Biochemist: A lone tryptophan sits on a loop in the otherwise largely helical site of our target, a DUF5082 domain-containing protein from Butyrivibrio.

The target sequence is: MGLHSRLAEKEHEKREYEQDLAECEESYDFISQKRRIIEEDIYQPDKAFDMTSSGDWYGKLEQDADNFRNDLCSKTSIILSNTSEHLNDLQKVMERLRELIRECEEEIAALEEEIRERERRDNA

The starting design, an 89-residue minibinder, is: DVYKKLKATAIDLKGLLDKFLYKAAKDSDDDDDSPEVKEDFKKLIMRGAKLVGLLFELVEHILNFLNSGDDDDDDDDRRRRRRRRRRRR

A model of the two together, with the target as the first chain:
């Protein structure tokens, strides 16, 4: 395989990794935004909400609502934890992609230098 | 893997919300209720419904992201890996 073919193949490989990285970054931002909404707009208000406060109502409806709130908070906490785990894994994938891109850049630079050296010899 | 956990949780939450709405409808024959209590109850239901919606959005997104990466055919046709030759979901 000639030098120009190897260069083109490596440049193609680098562009594929760059595309994968961009997709991971978009996914990270989307999931992170939804996690933030869930925590700030759902979890924290539900956790701070006190259905057992005196003064407004007592009885079966209050008990059922408080049970629902507790179950909702428990499940929301699990959702937040699982989503954070996914974001961490995604971040590791993005770090690996950045390493692969850097390796491609080094190989491209080496091939470009070899091509320039061959051209200097041929023109001498 | 996280997709499966989130999907299972979304199904559980939808069931929990449906069960709570059923119990609330059964128990709400007592309408002597302060408006503040009714409003608080409504907020709790609405946040539950919003959570279920956000969960399904997350599940759909993660599924599509994983399928885009895993379903690419790697049978030596390198140009096709980037295209979406889509099978129906």
């Amino acid at each position: 395989m000639g030098l120009h073919s190897r260069l083109a193949e490596k440049e193609h490989e680098k562009r594929e990794y760059e595309q994968d990285l961009a997709e991971c970054e978009e996914s990270y931002d989307f999931i992170s935004q939804k996690r933030r909404i869930i925590e700030e707009d759902i979890y924290q208000p539900d956790k701070a909400f006190d259905m057992t406060s005196s003064g407004d109502w007592y009885g079966k409806l209050e008990q059922d609502a408080d049970n629902f709130r507790n179950d909702l908070c428990s499940k929301t906490s699990i959702i937040l934890s699982n989503t954070s785990e996914h974001l961490n894994d995604l971040q590791k994938v993005m770090e690996r992609l950045r390493e692969l891109i850097r390796e491609c850049e080094e190989e491209i630079a080496a091939l470009e230098e070899e091509i320039r050296e061959r051209e200097r010899r041929d023109n001498a | 893997d996280v997709y499966k956990k989130l999907k299972a949780t979304a199904i559980d939450l939808k069931g929990l919300l449906d069960k709570f709405l059923y119990k609330a409808a059964k128990d709400s024959d007592d309408d002597d209720d302060s408006p503040e209590v009714k409003e608080d109850f409504k907020k709790l239901i609405m946040r539950g419904a919003k959570l279920v919606g956000l969960l399904f959005e997350l599940v759909e997104h993660i599924l599509n992201f994983l399928n885009s990466g895993d379903d690419d055919d790697d049978d030596d046709d390198r140009r096709r890996r980037r295209r979406r030759r889509r099978r129906r979901r």

What are we judging swaps by?

Structural biologist: Every structure and outcome here is computed, not measured. The binder lays its first two helices along the target, and each trial is compared with the working design, the best so far.

Biochemist: The first trial pairs Leu44Ile with Leu54Arg, both in the binder's second helix. Is that predicted to favour binding?

Structural biologist: No, it is predicted to be strongly unfavourable. Leu44 rests against the target's Ala65, Phe68 and Arg69, and Leu54 against its Lys34 and Ile38. The variant has no reliable pose. An arginine beside the target's lysine could be repelled, but I can't separate the swaps.

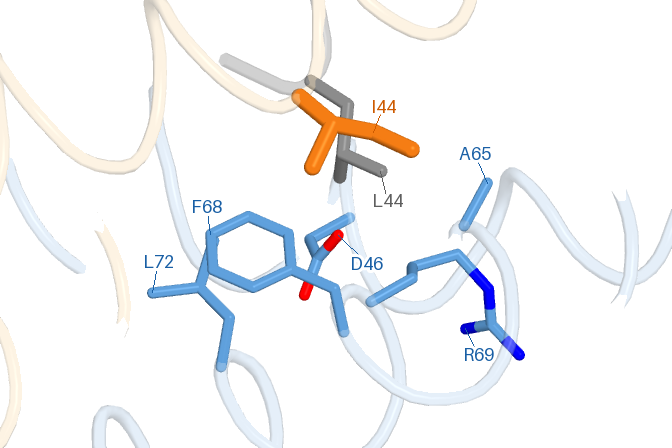
Leu44Ile near the target's Ala65, Phe68 and Arg69, with the old side chain gray, the new one orange and target residues blue. Only one of the repeated predictions is pictured each time, with dashes for its possible hydrogen bonds; the discussion ignores those that don't recur across predictions.

Biochemist: How does Leu44Phe alone compare in predicted affinity?

Structural biologist: It closely matches the working design. The ring keeps the target's Phe68 and Arg69, leaves Ala65, and reaches Asp46, Phe49, Met51 and Leu72, while the binder's Arg47 loses its packing against Asp46. There seems to be room for bulk, but no reward. Leucine stays.

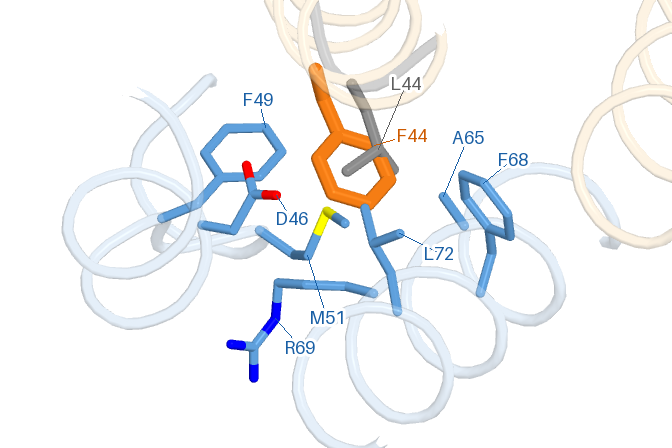
Leu44Phe among the target's Phe49, Met51, Phe68, Arg69 and Leu72.

Biochemist: What does His61Phe, further along that helix, do to the complex?

Structural biologist: It weakens it in the prediction. His61 hydrogen-bonds to the target's Ser27 and lies against Phe30 and Ile31. Phenylalanine keeps a ring but cannot make that bond, which may be the cost, though no dependable pose emerges to check.

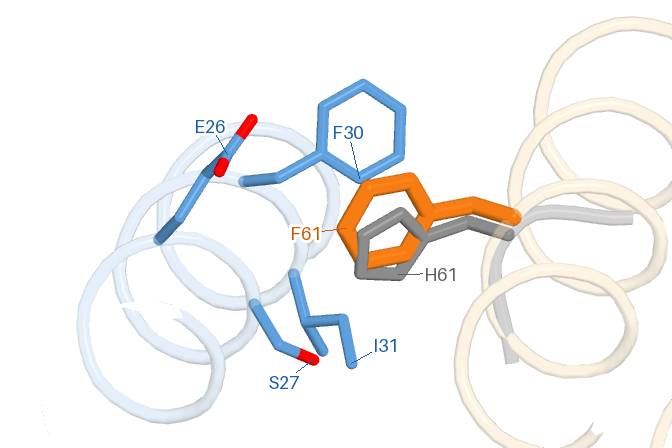
His61Phe beside the target's Ser27, Phe30 and Ile31.

Biochemist: Is binding better after Phe20Leu in the first helix with Gly48Arg in the second?

Structural biologist: No, it is predicted to be far worse. Phe20 covers the target's Asp64, Ala65 and Phe68, while Gly48 only grazes its Leu72. Shrinking the ring might lose packing, and arginine might not fit where glycine does. With no settled pose, either could be responsible.

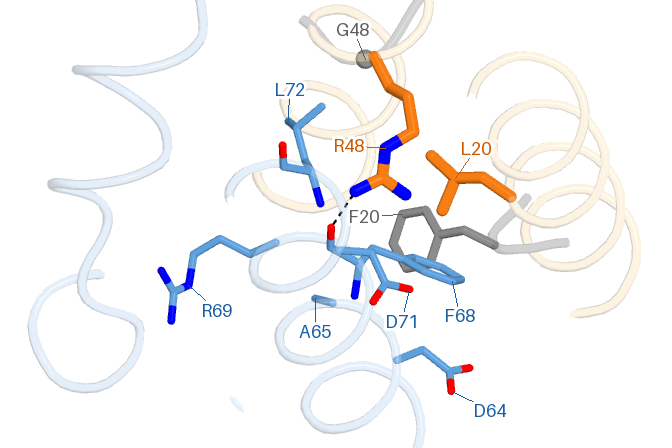
Phe20Leu and Gly48Arg near the target's Asp64, Ala65, Phe68 and Leu72.

Biochemist: Is Asp40Lys, early in the second helix, a favourable swap?

Structural biologist: Yes, the prediction is favourable. Aspartate touches the target's Phe49. Lysine keeps that, adds Met51 and hydrogen-bonds to the backbone of Asp50. Its length and positive tip probably suit this loop better than a short acid does. Lys40 joins the working design.

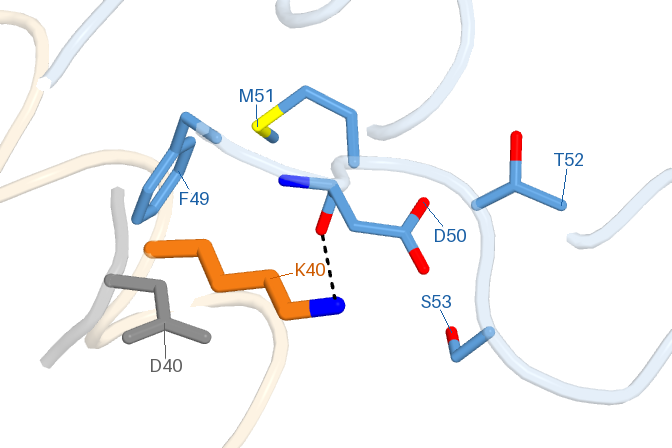
Asp40Lys at the target's Phe49, Asp50 and Met51.

Biochemist: How does Leu51Tyr, in the middle of that helix, compare?

Structural biologist: Its predicted affinity falls short. Leucine nestles against the target's Ile38, Ile42 and Ile79. Tyrosine keeps Ile38 and Ile42, adds Leu72 and hydrogen-bonds to Thr76, but loses Ile79. The binder's Leu44 also leaves the target's Arg69. I infer that the larger, polar ring fits this greasy patch less well, despite the new bond.

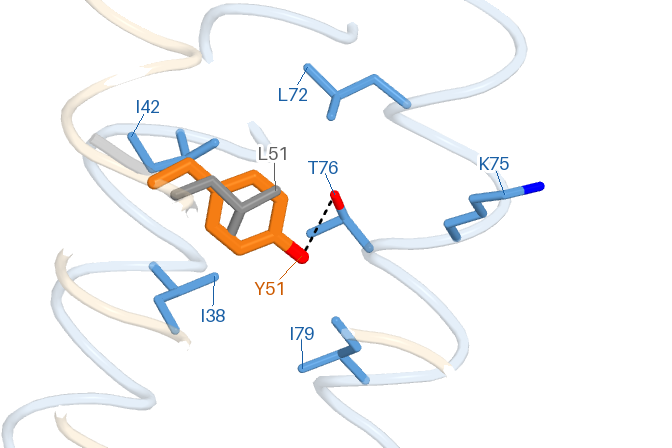
Leu51Tyr among the target's Ile38, Ile42, Leu72, Thr76 and Ile79.

Biochemist: What do Asp12Gln in the first helix and Leu58Phe in the second do to the complex?

Structural biologist: Together they are predicted to weaken it. Asp12 just brushes the target's Lys75, and Leu58 sits against its Ile31 and Lys34. Losing a charge near that first lysine could hurt, as could crowding by the ring, but the pose is too uncertain to say which.

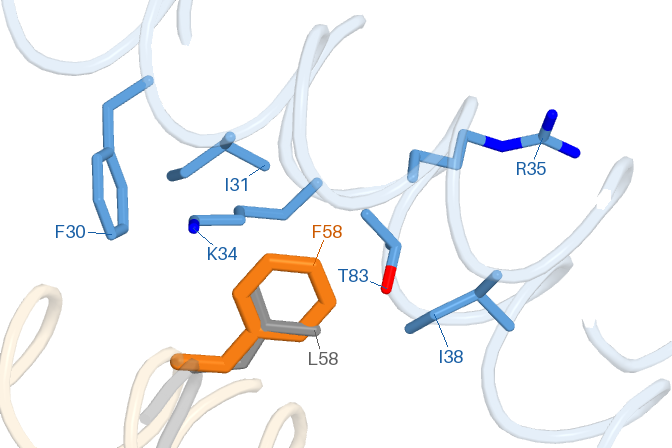
Leu58Phe near the target's Ile31, Lys34 and Ile38.

Biochemist: Is binding better after Val37Lys, near the start of the second helix?

Structural biologist: Better, yes, as modelled. Valine touches the target's Leu61, whereas lysine forms a salt bridge with its Glu62. The binder's Asp12 also gains a bridge to the target's Lys75. Charge pairing plausibly explains the gain, even though the binder's Asp33 now lies near Glu62. Lys37 is carried forward.

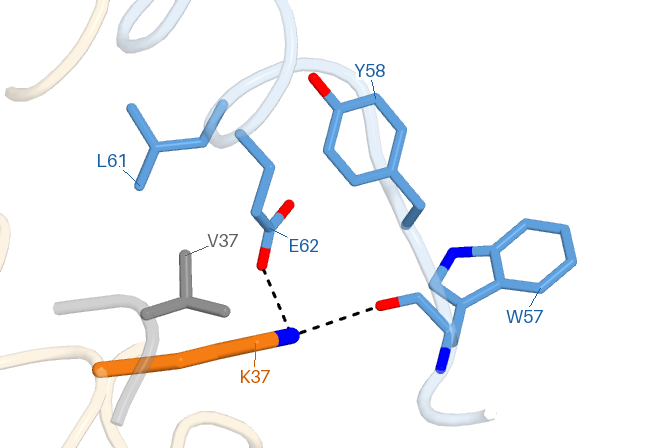
Val37Lys beside the target's Trp57, Leu61 and Glu62.

Biochemist: Is Arg84Lys, in the binder's third helix, favourable?

Structural biologist: It is predicted to be neutral. Neither side chain holds a steady contact with the target, and the positive charge is conserved. The working design stays as it is.

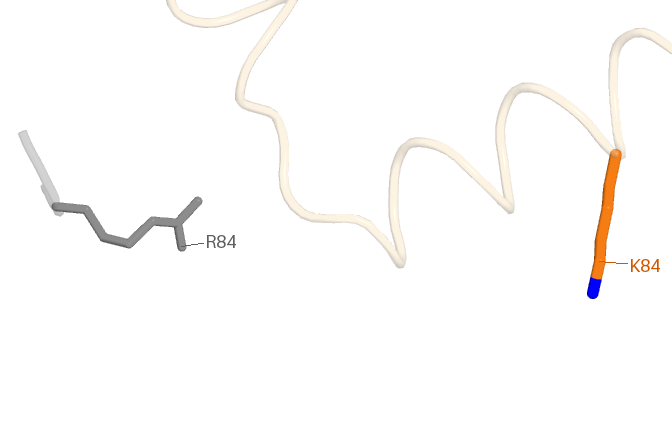
Arg84Lys, with the old binder laid onto the new pose and no target residue close enough to draw.

Biochemist: How does His61Asn compare with the working design?

Structural biologist: It falls short in predicted affinity. Asparagine keeps the hydrogen bond to the target's Ser27 and the contact with Phe30, but no longer packs against Ser27 or Ile31. That suggests the histidine contributes packing as well as polarity, so it stays.

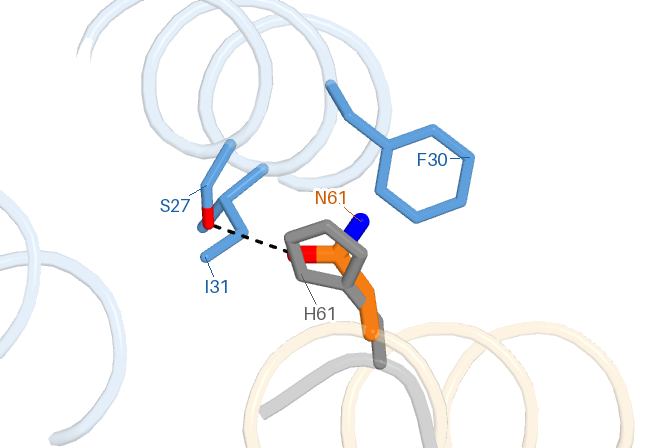
His61Asn beside the target's Ser27, Phe30 and Ile31.

Biochemist: What do Phe41Trp, Leu51Thr and Glu57Gln in the second helix, plus Arg85Leu in the third, do to the complex?

Structural biologist: They weaken it greatly in the prediction. Trp41 keeps the target's Leu61 and Ala65 but trades Met51 and Glu62 for Trp57. Thr51 holds only the target's Ile42, losing Ile38, Leu72 and Ile79. The binder's Gln57 makes a hydrogen bond to the target's Lys34 in place of a salt bridge, and position 85 has no steady contact either way. I suspect the lost packing at 51, but this trial can't isolate it.

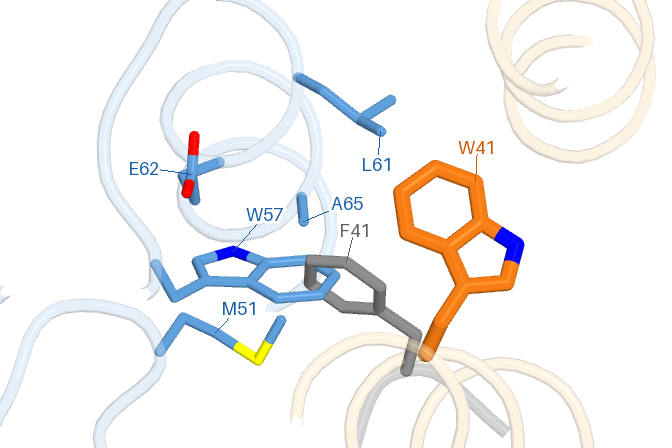
Phe41Trp among the target's Met51, Trp57, Leu61, Glu62 and Ala65.

Biochemist: Is binding better after Leu13Val and Asp27His, both in the first helix?

Structural biologist: Yes, it is predicted to be better. Val13 keeps the target's Lys75 and gives up Leu72, while His27 touches the target's Leu61 just as aspartate does. Elsewhere, the binder's Lys37 gains a hydrogen bond to the backbone of the target's Asp56. Removing an acid near the target's Asp64 might help, but the contacts don't clearly explain the gain. Both swaps are kept.

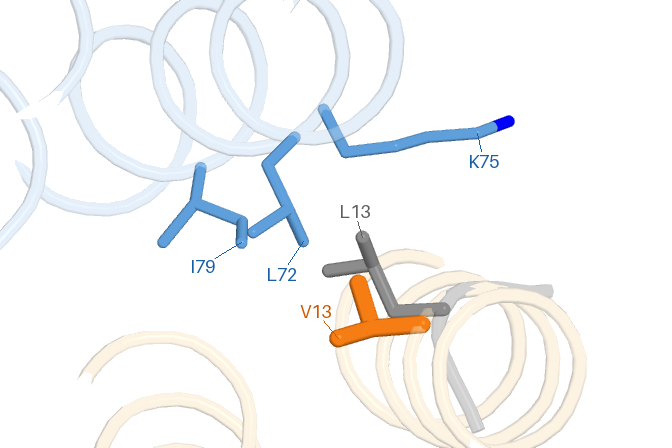
Leu13Val near the target's Leu72, Lys75 and Ile79.

Biochemist: Is Phe41Ala favourable?

Structural biologist: It comes out neutral in the prediction. The ring lies against the target's Trp57, Leu61, Glu62 and Ala65, and alanine keeps none of that. Meanwhile the binder's Phe20 reaches Leu61 and its His27 hydrogen-bonds to the target's Asp64, which may compensate. So a well-packed residue can be dispensable, though Phe41 is retained.

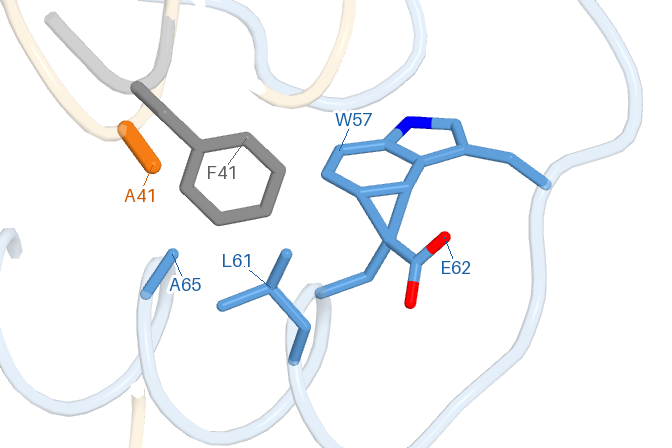
Phe41Ala facing the target's Trp57, Leu61, Glu62 and Ala65.

Biochemist: How does a variant with Leu55Thr, Asp70Phe, Arg84Lys and Arg89Gln compare?

Structural biologist: It is predicted to outperform the working design. Thr55, in the second helix, keeps leucine's contact with the target's Ile79. In the loop after that helix, Asp70 has no steady partner, but Phe70 settles against the target's Asp20 and Cys24. The binder's Leu51 also picks up the target's Thr76 and Ile79. Positions 84 and 89 make no lasting contact. Replacing an acid with a ring near the target's aspartate is an appealing explanation, but the credit belongs to the group, and all four go forward.

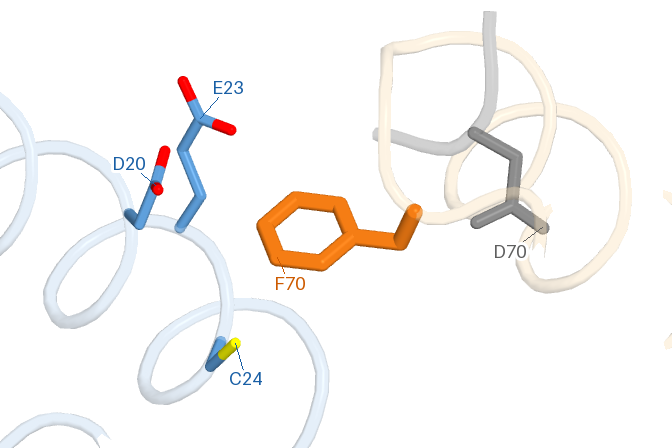
Asp70Phe near the target's Asp20, Glu23 and Cys24.

Biochemist: What do Lys23Ile in the first helix and Arg80His in the third do to the complex?

Structural biologist: Nothing notable to its predicted strength. Lys23 forms a salt bridge with the target's Asp64 but also sits near its Lys60. Isoleucine still touches Asp64 and sheds both the attraction and the repulsion, which may cancel. Position 80 has no stable contact before or after. Neither swap is kept.

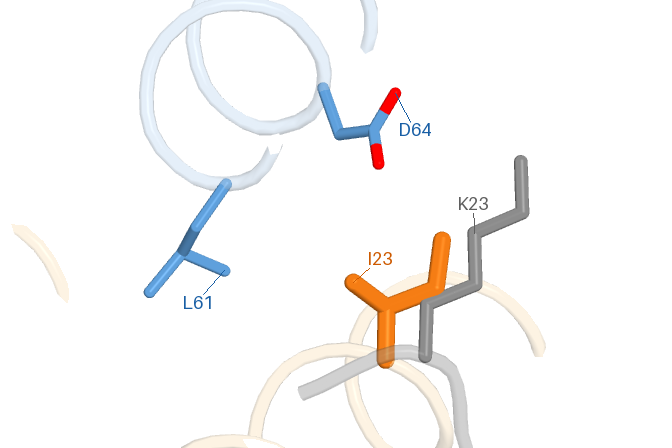
Lys23Ile near the target's Leu61 and Asp64.

Biochemist: Is binding better after Lys43Glu, in the second helix?

Structural biologist: Not better; it is predicted to be unchanged. Neither residue engages the target steadily, which is probably why even a charge reversal passes unnoticed. Lysine stays.

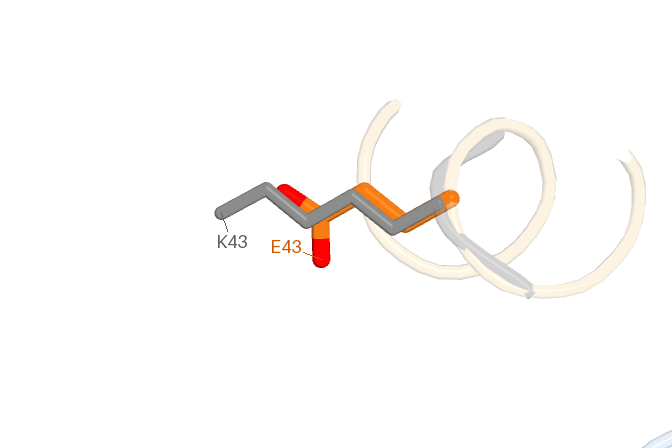
Lys43Glu, with no target residue near enough to show.

Biochemist: Is Glu57Asp with Arg81Gln favourable?

Structural biologist: The pair is predicted to be neither favourable nor harmful. The shorter aspartate loses the salt bridge to the target's Lys34 and only skims Phe30, while position 81, in the third helix, has no regular partner. That bridge seems to matter little. We keep neither swap.

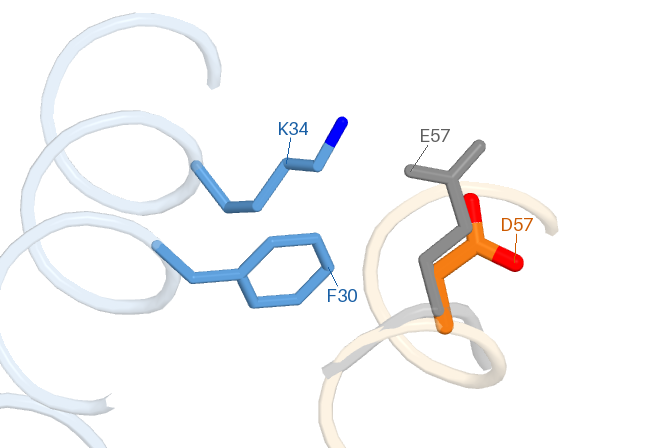
Glu57Asp near the target's Phe30 and Lys34.

Biochemist: How does Leu58Ile compare?

Structural biologist: It is a close match in predicted affinity. Isoleucine keeps the target's Lys34 and loses Ile31, while the binder's Thr9 gains the target's Ile78. A hydrophobic side chain of the same size appears acceptable, but leucine remains.

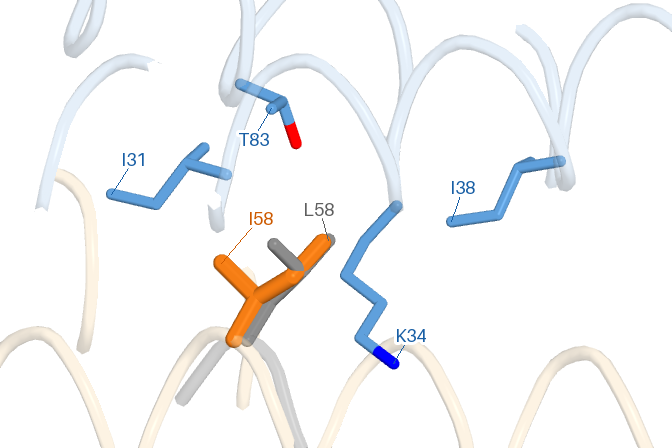
Leu58Ile near the target's Ile31, Lys34 and Ile38.

Biochemist: What does His61Asn do to the complex in the present working design?

Structural biologist: Nothing notable is predicted this time. Asparagine again hydrogen-bonds to the target's Ser27 and touches Phe30, but now keeps Ile31 as well. That may be why the earlier penalty disappears, and it shows that a swap's effect can depend on the rest of the binder. Histidine stays.

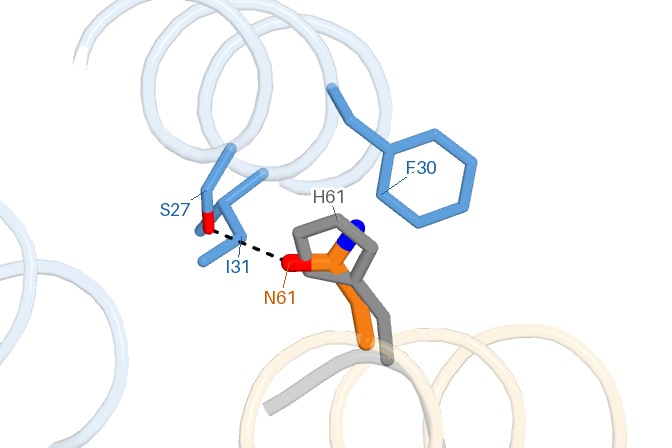
His61Asn near the target's Ser27, Phe30 and Ile31.

Biochemist: Which design comes out best overall?

Structural biologist: The one carrying Leu13Val, Asp27His, Val37Lys, Asp40Lys, Leu55Thr, Asp70Phe, Arg84Lys and Arg89Gln. It is predicted to bind far better than the start, with a confidently modelled interface.

Its sequence is: DVYKKLKATAIDVKGLLDKFLYKAAKHSDDDDDSPEKKEKFKKLIMRGAKLVGLTFELVEHILNFLNSGFDDDDDDDRRRRRRKRRRRQ

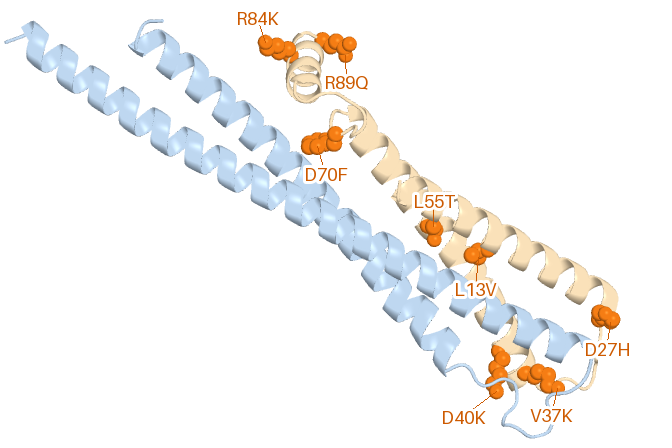
The final complex, with the target pale blue, the binder pale orange and side chains that differ from the start as orange spheres.

Biochemist: So what does this target want from a binder?

Structural biologist: The predictions favour a hydrophobic core with well-placed charges around it. The binder's Leu16, Leu17, Phe20 and Leu44 gather around the target's Phe68, and its Leu51 meets the target's Ile38, Ile42, Leu72 and Ile79. Leucine is the preferred choice at 51, while 44 also accepts phenylalanine and 58 accepts isoleucine. At binder position 61 they favour a side chain that hydrogen-bonds to the target's Ser27 while packing against Phe30 and Ile31, which histidine does more consistently than asparagine.

The clearest single gains are lysines at binder positions 37 and 40, reaching the target's Glu62 and the backbone of its Asp50. Phe70 extends the interface, though its benefit is never isolated. In the final model the binder's Arg83 also pairs with the target's Glu16 and Asp20, and its Arg86 with Glu23, but no trial tests either.

Biochemist: And what should a designer avoid?

Structural biologist: The predictions disfavour tyrosine at binder position 51 and phenylalanine at 61. Arginine at 48 or 54, leucine at 20, threonine at 51 and phenylalanine at 58 are suspect, but each appears only alongside other swaps. Contacts alone are a poor guide, since the Phe41 ring and the Glu57 salt bridge can each go with little predicted cost.